# Mutational analysis of a minibinder against a Chitinophagaceae four helix bundle protein

The target was a four helix bundle protein from Chitinophagaceae.

Target sequence: MENKYVDLEQRTERFSLAIRDFCVKIKKDTINLEYIKQVVRSAGSVGANYIEANDGLGNKDKKMKIRISKKEAKESAYWLRHVLVYEKVDLEKIKLELISEAQQLVLIFAAILRKLDD

Starting binder sequence: MLPEPTLESLEAIAKAFGVSPEFWEELAREEGLSVQEVKSIVRRAYRRMGFKPDLDADLIRRIVREALQ

Structure prediction before any mutation:
């Protein structure tokens, strides 16, 4: 039987790995290292908390984990806007695509939370 | 400021409300449209609704029916 949440678990994992791959490509100066630490942590937390939400929790605890996933997706977009790509066009495009995906995850988690509030 | 959902995100949202991926194919077949056309119609209407209602099968069918008249 297919778990109805598997696609979103995979999507959040793809997001975290795409963030990792992006961070591998950007310049590691003192300022960017701070933003890299923040966004790597927040992006990984999106999926980690969503997996916990699907791990047989009661409805209240599930909501709490999904709220955290939503918050971490918002935070990932925030830190991505701070990362310096030094006008490298290919990296700027990747950064904008990752910001967009983080925002898409926020929309999806918001819908799930509305469903759970019913 | 949040963007509108992509078609992929729209599917993920609808899935949260019990809409299977197969539902889109079935509805598209019934209406003589592609899946992407059906999803585009639904996204436009959902945007006008402020992305507020539960995006379940009943709402999706109503949106498409109204759009095609």
């Amino acid at each position: 039987m297919e778990n109805k949440y598997v696609d979103l678990e995979q999507r959040t994992e793809r997001f975290s790995l795409a963030i990792r791959d992006f961070c591998v490509k950007i310049k590691k100066d003192t300022i960017n290292l701070e933003y890299i630490k923040q966004v790597v942590r927040s992006a990984g937390s999106v999926g980690a908390n969503y997996i916990e939400a699907n791990d047989g929790l009661g409805n209240k605890d599930k909501k709490m984990k999904i709220r955290i996933s939503k918050k971490e997706a918002k935070e990932s977009a925030y830190w991505l806007r701070h990362v310096l790509v030094y006008e490298k066009v290919d990296l700027e495009k990747i950064k904008l695509e990752l910001i967009s995906e983080a925002q898409q995850l926020v929309l999806i988690f918001a819908a799930i939370l509305r469903k759970l509030d019913d | 400021m949040l963007p509108e959902p992509t078609l992929e995100s729209l599917e993920a949202i609808a899935k949260a409300f019990g809409v299977s991926p197969e539902f889109w194919e079935e509805l598209a077949r019934e209406e003589g449209l592609s899946v992407q056309e059906v999803k585009s119609i639904v996204r436009r209407a959902y945007r006008r609704m402020g992305f507020k209602p539960d995006l379940d099968a009943d709402l999706i069918r109503r949106i498409v029916r109204e759009a095609l008249q």

All structures and binding outcomes described here are computational predictions, and none was measured experimentally.

## 1. Pro3Thr

Pro3, in the binder's N-terminal loop, rested against target Gln103. Replacing it with threonine was predicted to weaken binding greatly, and no reliable complex emerged. Proline restricts the backbone, so its removal may have loosened the loop.

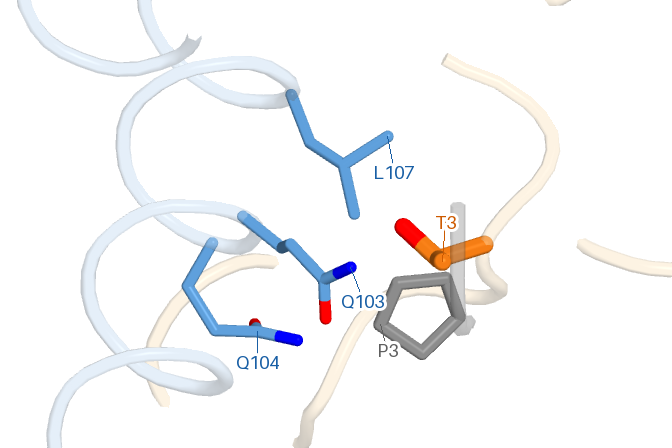
Pro3Thr overlaid on the earlier pose near target Gln103, Gln104 and Leu107, with the old side chain gray, the new one orange and target residues blue. In every panel, a dashed line is a polar contact in that particular model; the description keeps to bonds found in a majority of the models.

## 2. Lys15Tyr

In the binder's first helix, Lys15 touched target Lys4 and formed a salt bridge with target Asp7. Tyrosine here was predicted to be very harmful. The variant could not be placed with confidence, perhaps because nothing in this sequence compensated for the lost charge pair.

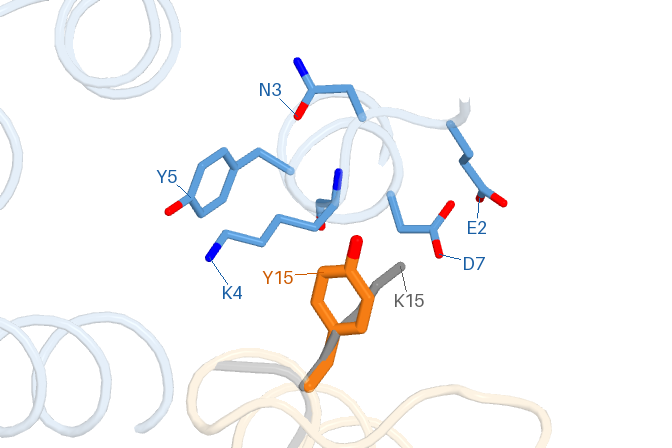
Lys15Tyr overlaid on the earlier pose near target Lys4, Tyr5 and Asp7.

## 3. Glu4Leu

Binder loop residue Glu4 hydrogen-bonded through its backbone to target Gln104. Leucine was predicted to weaken binding sharply, leaving the pose uncertain. Since leucine offers the same backbone groups, that contact did not explain the loss.

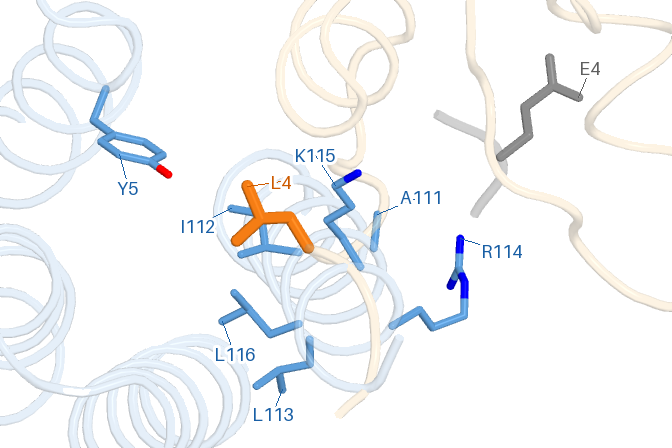
Glu4Leu overlaid on the earlier pose, with target Tyr5 and Ala111 through Leu116.

## 4. Ser9Thr and Lys15Tyr

This variant combined Lys15Tyr, which removed the salt bridge to target Asp7, with threonine at Ser9. That first-helix serine hydrogen-bonded to target Arg11 and Gln104 and touched Ile108. The pair was predicted to strengthen binding greatly and became the best design so far.

Thr9 preserved the hydrogen bonds while packing against target Gln104, Leu107 and Ile108, and Tyr15 lay against target Tyr5. Because Lys15Tyr alone had fared poorly, threonine made the difference in this background, probably by adding a methyl group beside hydrophobic residues without sacrificing the hydroxyl.

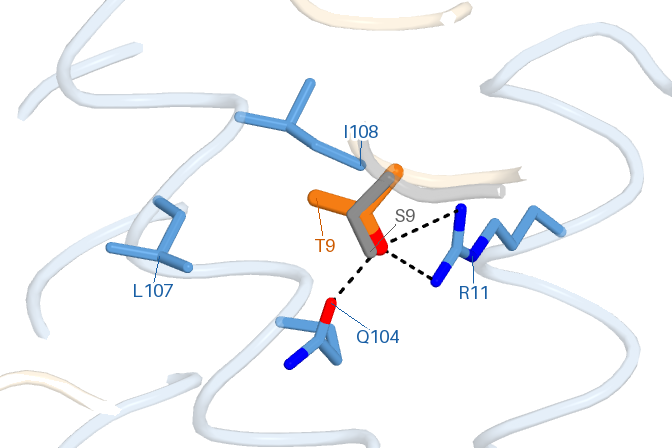
Ser9Thr with target Arg11, Gln104, Leu107 and Ile108.

## 5. Glu8Arg, Ala16Ile and Glu25Met

In the binder's first helix, Glu8 grazed target Arg11 and Ala16 contacted target Ile112; second-helix Glu25 had no stable partner. Together the mutations were predicted to be very harmful, and no dependable pose resulted. Repulsion between arginines or crowding by isoleucine could have been responsible.

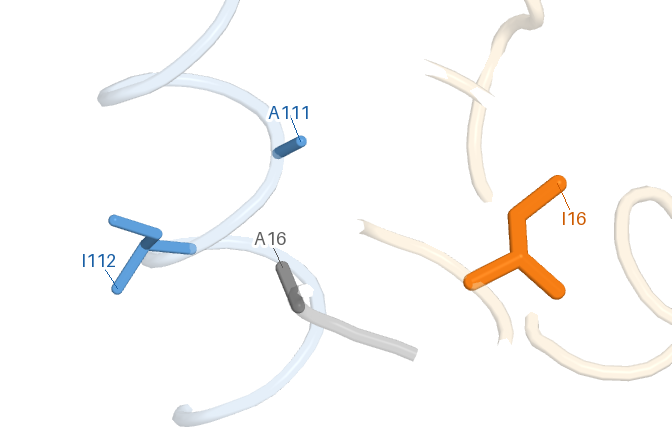
Ala16Ile overlaid on the earlier pose beside target Ala111 and Ile112.

## 6. Pro5Glu, Thr6Val and Phe17Ile

Binder loop residues Pro5 and Thr6 met target Leu107 and Gln104, respectively, while first-helix Phe17 covered target Ala111 and Lys115. A large weakening of binding was predicted for the triple variant, whose placement was unresolved. Charge beside a leucine, a missing hydroxyl and a lost aromatic ring were all plausible causes.

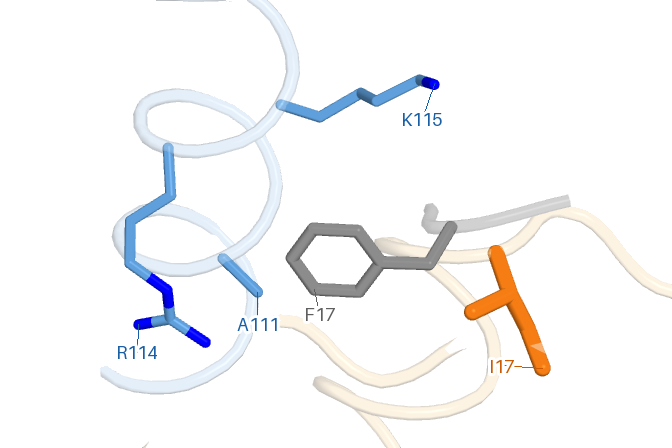
Phe17Ile overlaid on the earlier pose near target Ala111, Arg114 and Lys115.

## 7. Glu4Asp and Ala12Trp

Here the binder's Glu4, backbone-bonded to target Gln104, was shortened, and first-helix Ala12, against target Ile108, was enlarged. The combination was predicted to be harmful. Asp4 kept the bond and Trp12 reached target Lys4, Asp7, Leu8 and Ile108, but binder Ile13 lost Ile108. The bulky indole may have displaced its neighbour.

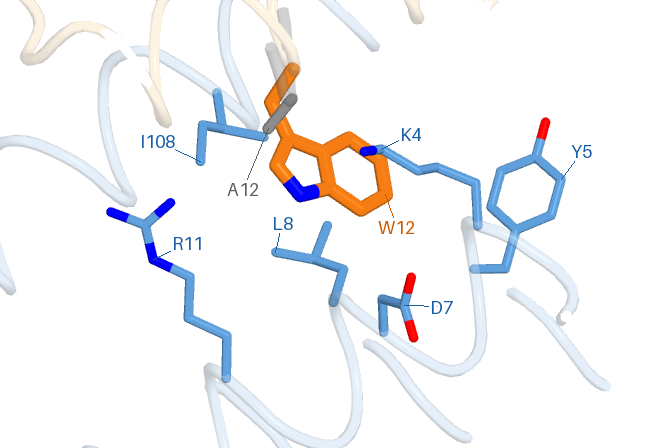
Ala12Trp with target Lys4, Asp7, Leu8 and Ile108.

## 8. Lys52Ile and Asp54Gln

In the loop after the binder's third helix, Lys52 brushed target Arg114 and Asp54 lay near the like-charged target Asp118. Mutating both was predicted to weaken binding substantially. Ile52 packed against target Ala110 and Ala111 and bonded through its backbone to Arg114, which Gln54 only skimmed. Binder Tyr46 lost its hydrogen bond to Arg114, suggesting an unfavorable rearrangement around that arginine.

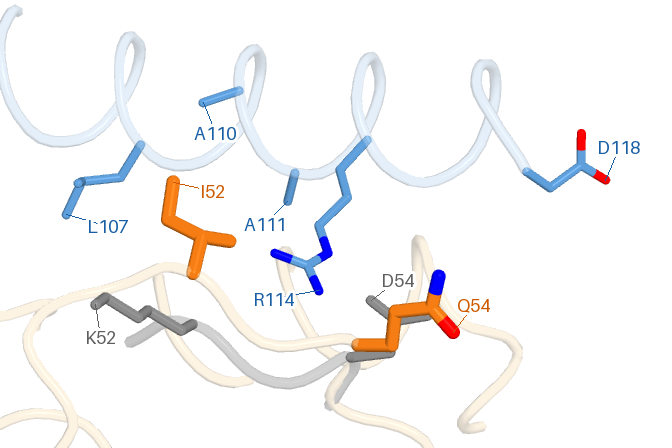
Lys52Ile and Asp54Gln near target Ala110, Ala111, Arg114 and Asp118.

## 9. Thr9Tyr and Glu25His

Binder Thr9 bridged target Arg11 and Gln104, whereas Glu25 made no lasting contact. These mutations were predicted to be highly harmful, with no credible complex. Tyrosine's hydroxyl sits much farther from the backbone, so it probably could not reproduce threonine's bonds, although the histidine may also have contributed.

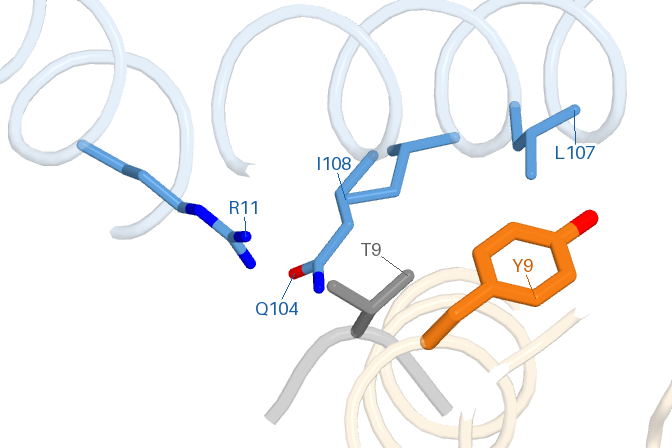
Thr9Tyr with target Arg11, Gln104, Leu107 and Ile108.

## 10. Thr9His and Glu11Arg

The same bridging threonine was changed along with the binder's first-helix Glu11, which touched target Tyr5. Binding was predicted to weaken greatly, and the pose was unreliable. Histidine may have been too large for the site, and arginine may have been repelled by target Lys4.

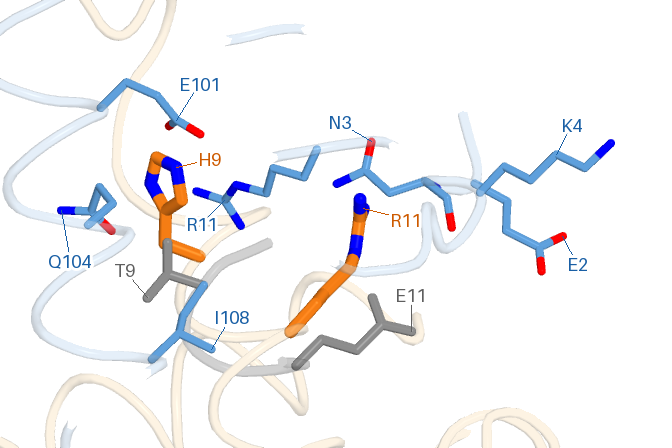
Thr9His and Glu11Arg overlaid on the earlier pose near target Lys4, Arg11, Gln104 and Ile108.

## 11. Ala12Val and Gln36Leu

Binder Ala12 sat against target Ile108, while third-helix Gln36 had no regular target contact. The prediction for this pair was weaker binding. Val12 still touched Ile108 and Leu36 found no partner. Elsewhere, binder Glu11 formed a salt bridge with target Lys4, Tyr15 touched that lysine, and Ile13 reached target Leu107. These gains did not explain the outcome, although valine's low helix propensity might.

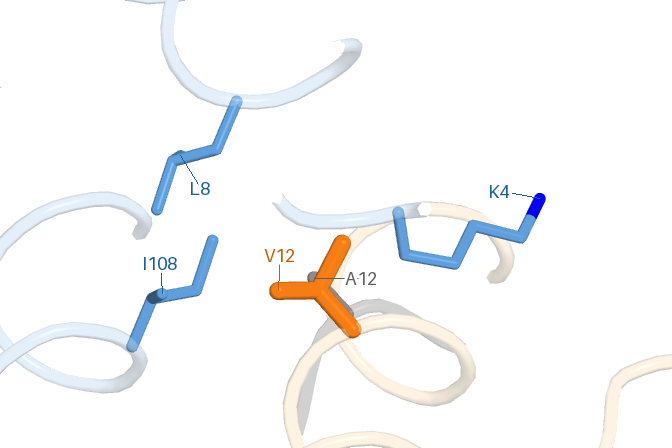
Ala12Val with target Lys4, Leu8 and Ile108.

## 12. Glu4Met, Ala16Glu and Phe17Ile

The original binder residues engaged target Gln104 (Glu4), Ile112 (Ala16), and Ala111 and Lys115 (Phe17). Replacing all three was predicted to be very harmful. The binder shifted: Met4 hardly reached Gln104, Glu16 met target Lys4, Ile17 lost steady contact, and Tyr46 no longer bonded to target Arg114. Adding charge and removing a ring probably disrupted the hydrophobic patch.

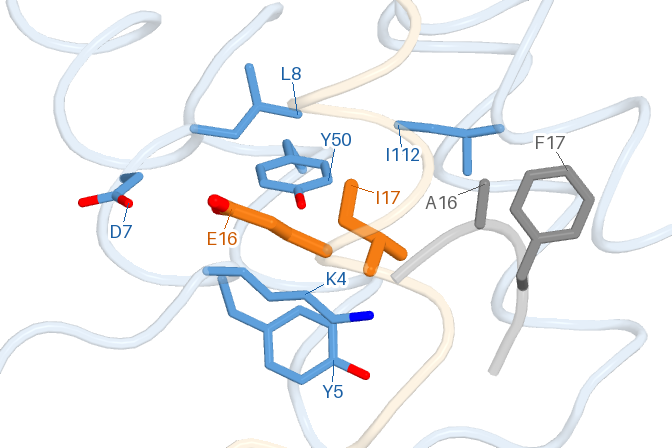
Phe17Ile and Ala16Glu, with the old binder overlaid on the new pose, near target Lys4, Leu8 and Ile112.

## 13. Pro3Ser

Binder Pro3 now packed against both Gln103 and Leu107 of the target. Serine was predicted to weaken binding. It made only glancing contact with those residues and Gln104. As with threonine earlier, a polar replacement apparently could not match proline's rigid, nonpolar ring.

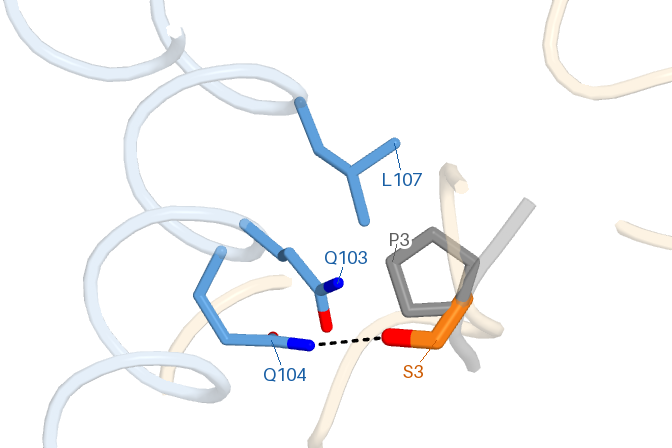
Pro3Ser with target Gln103, Gln104 and Leu107.

## 14. Ala16Tyr and Phe17Leu

Binder Ala16 faced target Ile112, and Phe17 lay over target Ala111 and Lys115. This double mutation was predicted to be harmful. Tyr16 touched Ile112 and target Leu8, bonding to the latter's backbone; Leu17 kept the phenylalanine's partners, and binder Ile13 gained target Leu107. The contacts gave no clear cause, though the original small and aromatic pair may have fitted more closely.

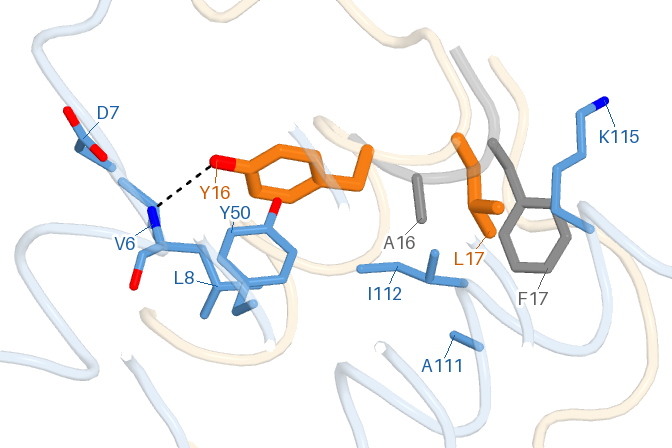
Ala16Tyr and Phe17Leu with target Leu8, Ala111, Ile112 and Lys115.

## 15. Pro21Gln

Pro21, in the binder's second helix, rested on target Tyr5. Glutamine was predicted to weaken binding markedly. It made no persistent contact, although binder Ile13 gained target Leu107. Proline packs well against aromatic rings and suits the start of a helix, and either property may have mattered.

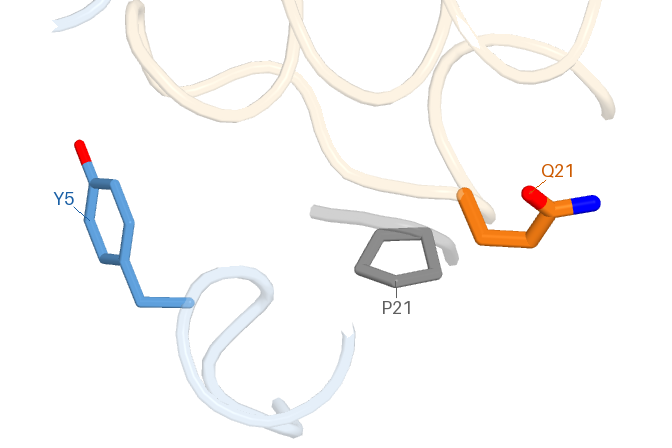
Pro21Gln with target Tyr5.

## 16. Glu4Tyr, Ser20Gly and Arg47Tyr

Of these binder positions, only Glu4 consistently met the target, through its backbone bond to Gln104; Ser20 lay in a loop and Arg47 in the third helix. The mutations were predicted to be helpful, and all were carried into the best design so far. Tyr4 retained the bond, while Gly20 and Tyr47 made no stable contacts. The interface did not account for the gain, and no single mutation could be credited.

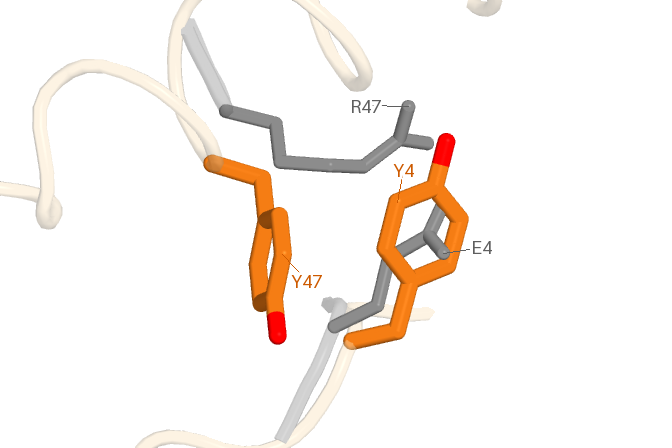
Glu4Tyr and Arg47Tyr, with no target residue close enough to be drawn.

## 17. Glu8Leu, Ala12Trp and Glu22Pro

Binder Glu8 lay against target Arg11 and Ala12 against target Ile108, while second-helix Glu22 had no steady partner. This variant was predicted to weaken binding greatly. Leu8 scarcely touched Arg11, Pro22 made no lasting contact, and binder Tyr15 reached target Met1. Trp12 again spread over target Lys4, Asp7, Leu8 and Ile108 as binder Ile13 lost Ile108. Crowding thus seemed likely, perhaps compounded by removing an acid near arginine.

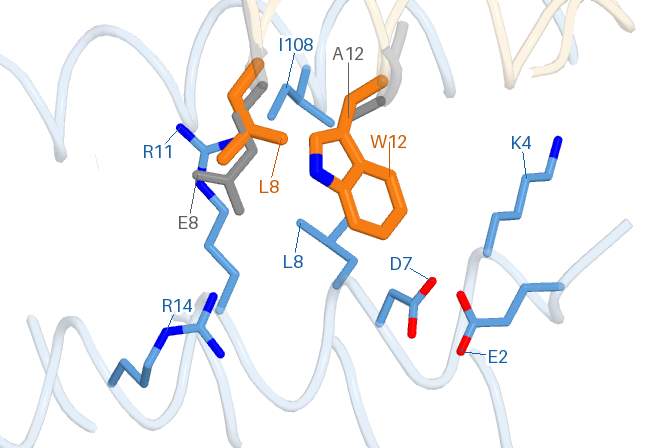
Ala12Trp and Glu8Leu near target Lys4, Asp7, Leu8, Arg11 and Ile108.

## 18. Phe51Tyr

Binder loop residue Phe51 packed against target Leu107 and bonded through its backbone to target Arg114. Tyrosine was predicted to strengthen binding and was retained. Tyr51 kept Leu107 but lost the backbone bond, and binder Thr6 lost its side-chain bond to target Gln104. Meanwhile, binder Tyr15 gained target Val6, and Ala16 gained target Ala111 and Ile112. The new hydroxyl had no evident target partner, so the benefit may have come from better seating of the first helix.

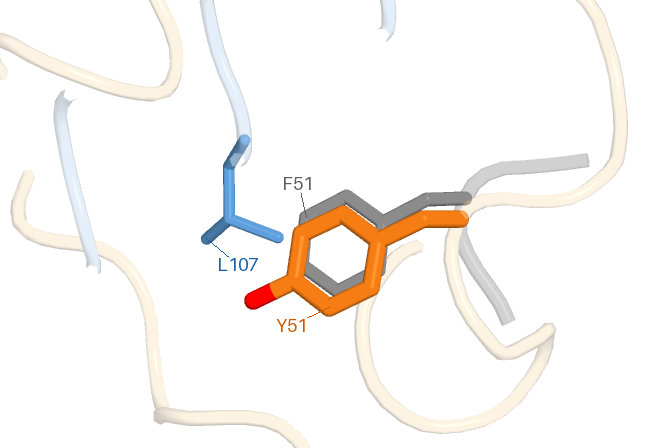
Phe51Tyr with target Leu107.

## The final design and the target's preferences

The best design overall carried Glu4Tyr, Ser9Thr, Lys15Tyr, Ser20Gly, Arg47Tyr and Phe51Tyr. It had a confidently modelled interface and was predicted to bind far more strongly than the starting binder.

Final binder sequence: MLPYPTLETLEAIAYAFGVGPEFWEELAREEGLSVQEVKSIVRRAYYRMGYKPDLDADLIRRIVREALQ

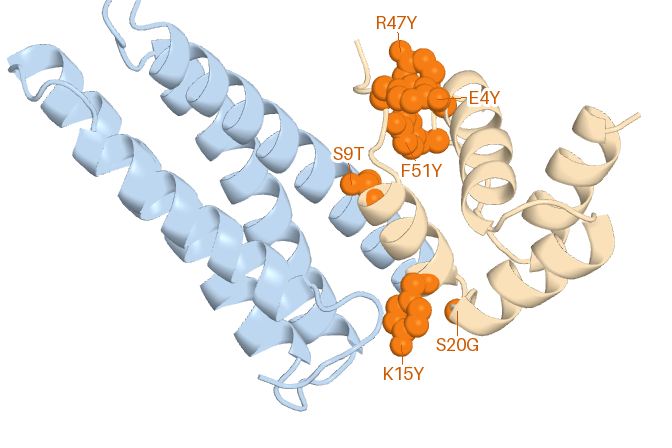
The final complex, with the target pale blue, the binder pale orange and side chains differing from the start shown as orange spheres.

The predictions favored a binder whose first helix fitted closely against target Leu107, Ile108, Ala111 and Ile112. Binder position 9 suited threonine, which combined packing with hydrogen bonds to target Arg11 and Gln104. The best designs kept alanine at 12 and 16, isoleucine at 13 and phenylalanine at 17, although the evidence came from combined mutations.

Around this core, the predictions favored binder Pro3 against target Gln103 and Leu107, Tyr51 against Leu107, and Pro21 against target Tyr5. In the final model, binder Tyr15, supported only alongside Thr9, also packed on Tyr5, and Trp24 hydrogen-bonded to it. The backbone at binder positions 4 and 6 held target Gln104, while Glu8 and Asp54 formed salt bridges with target Arg14 and Arg114, respectively.

The predictions argued against replacing binder Pro3 or Pro21 with polar residues, placing large rings at 9, enlarging 12 or 16, or removing the aromatic ring at 17. Additional contacts were not enough in themselves, particularly when they came at the expense of existing packing.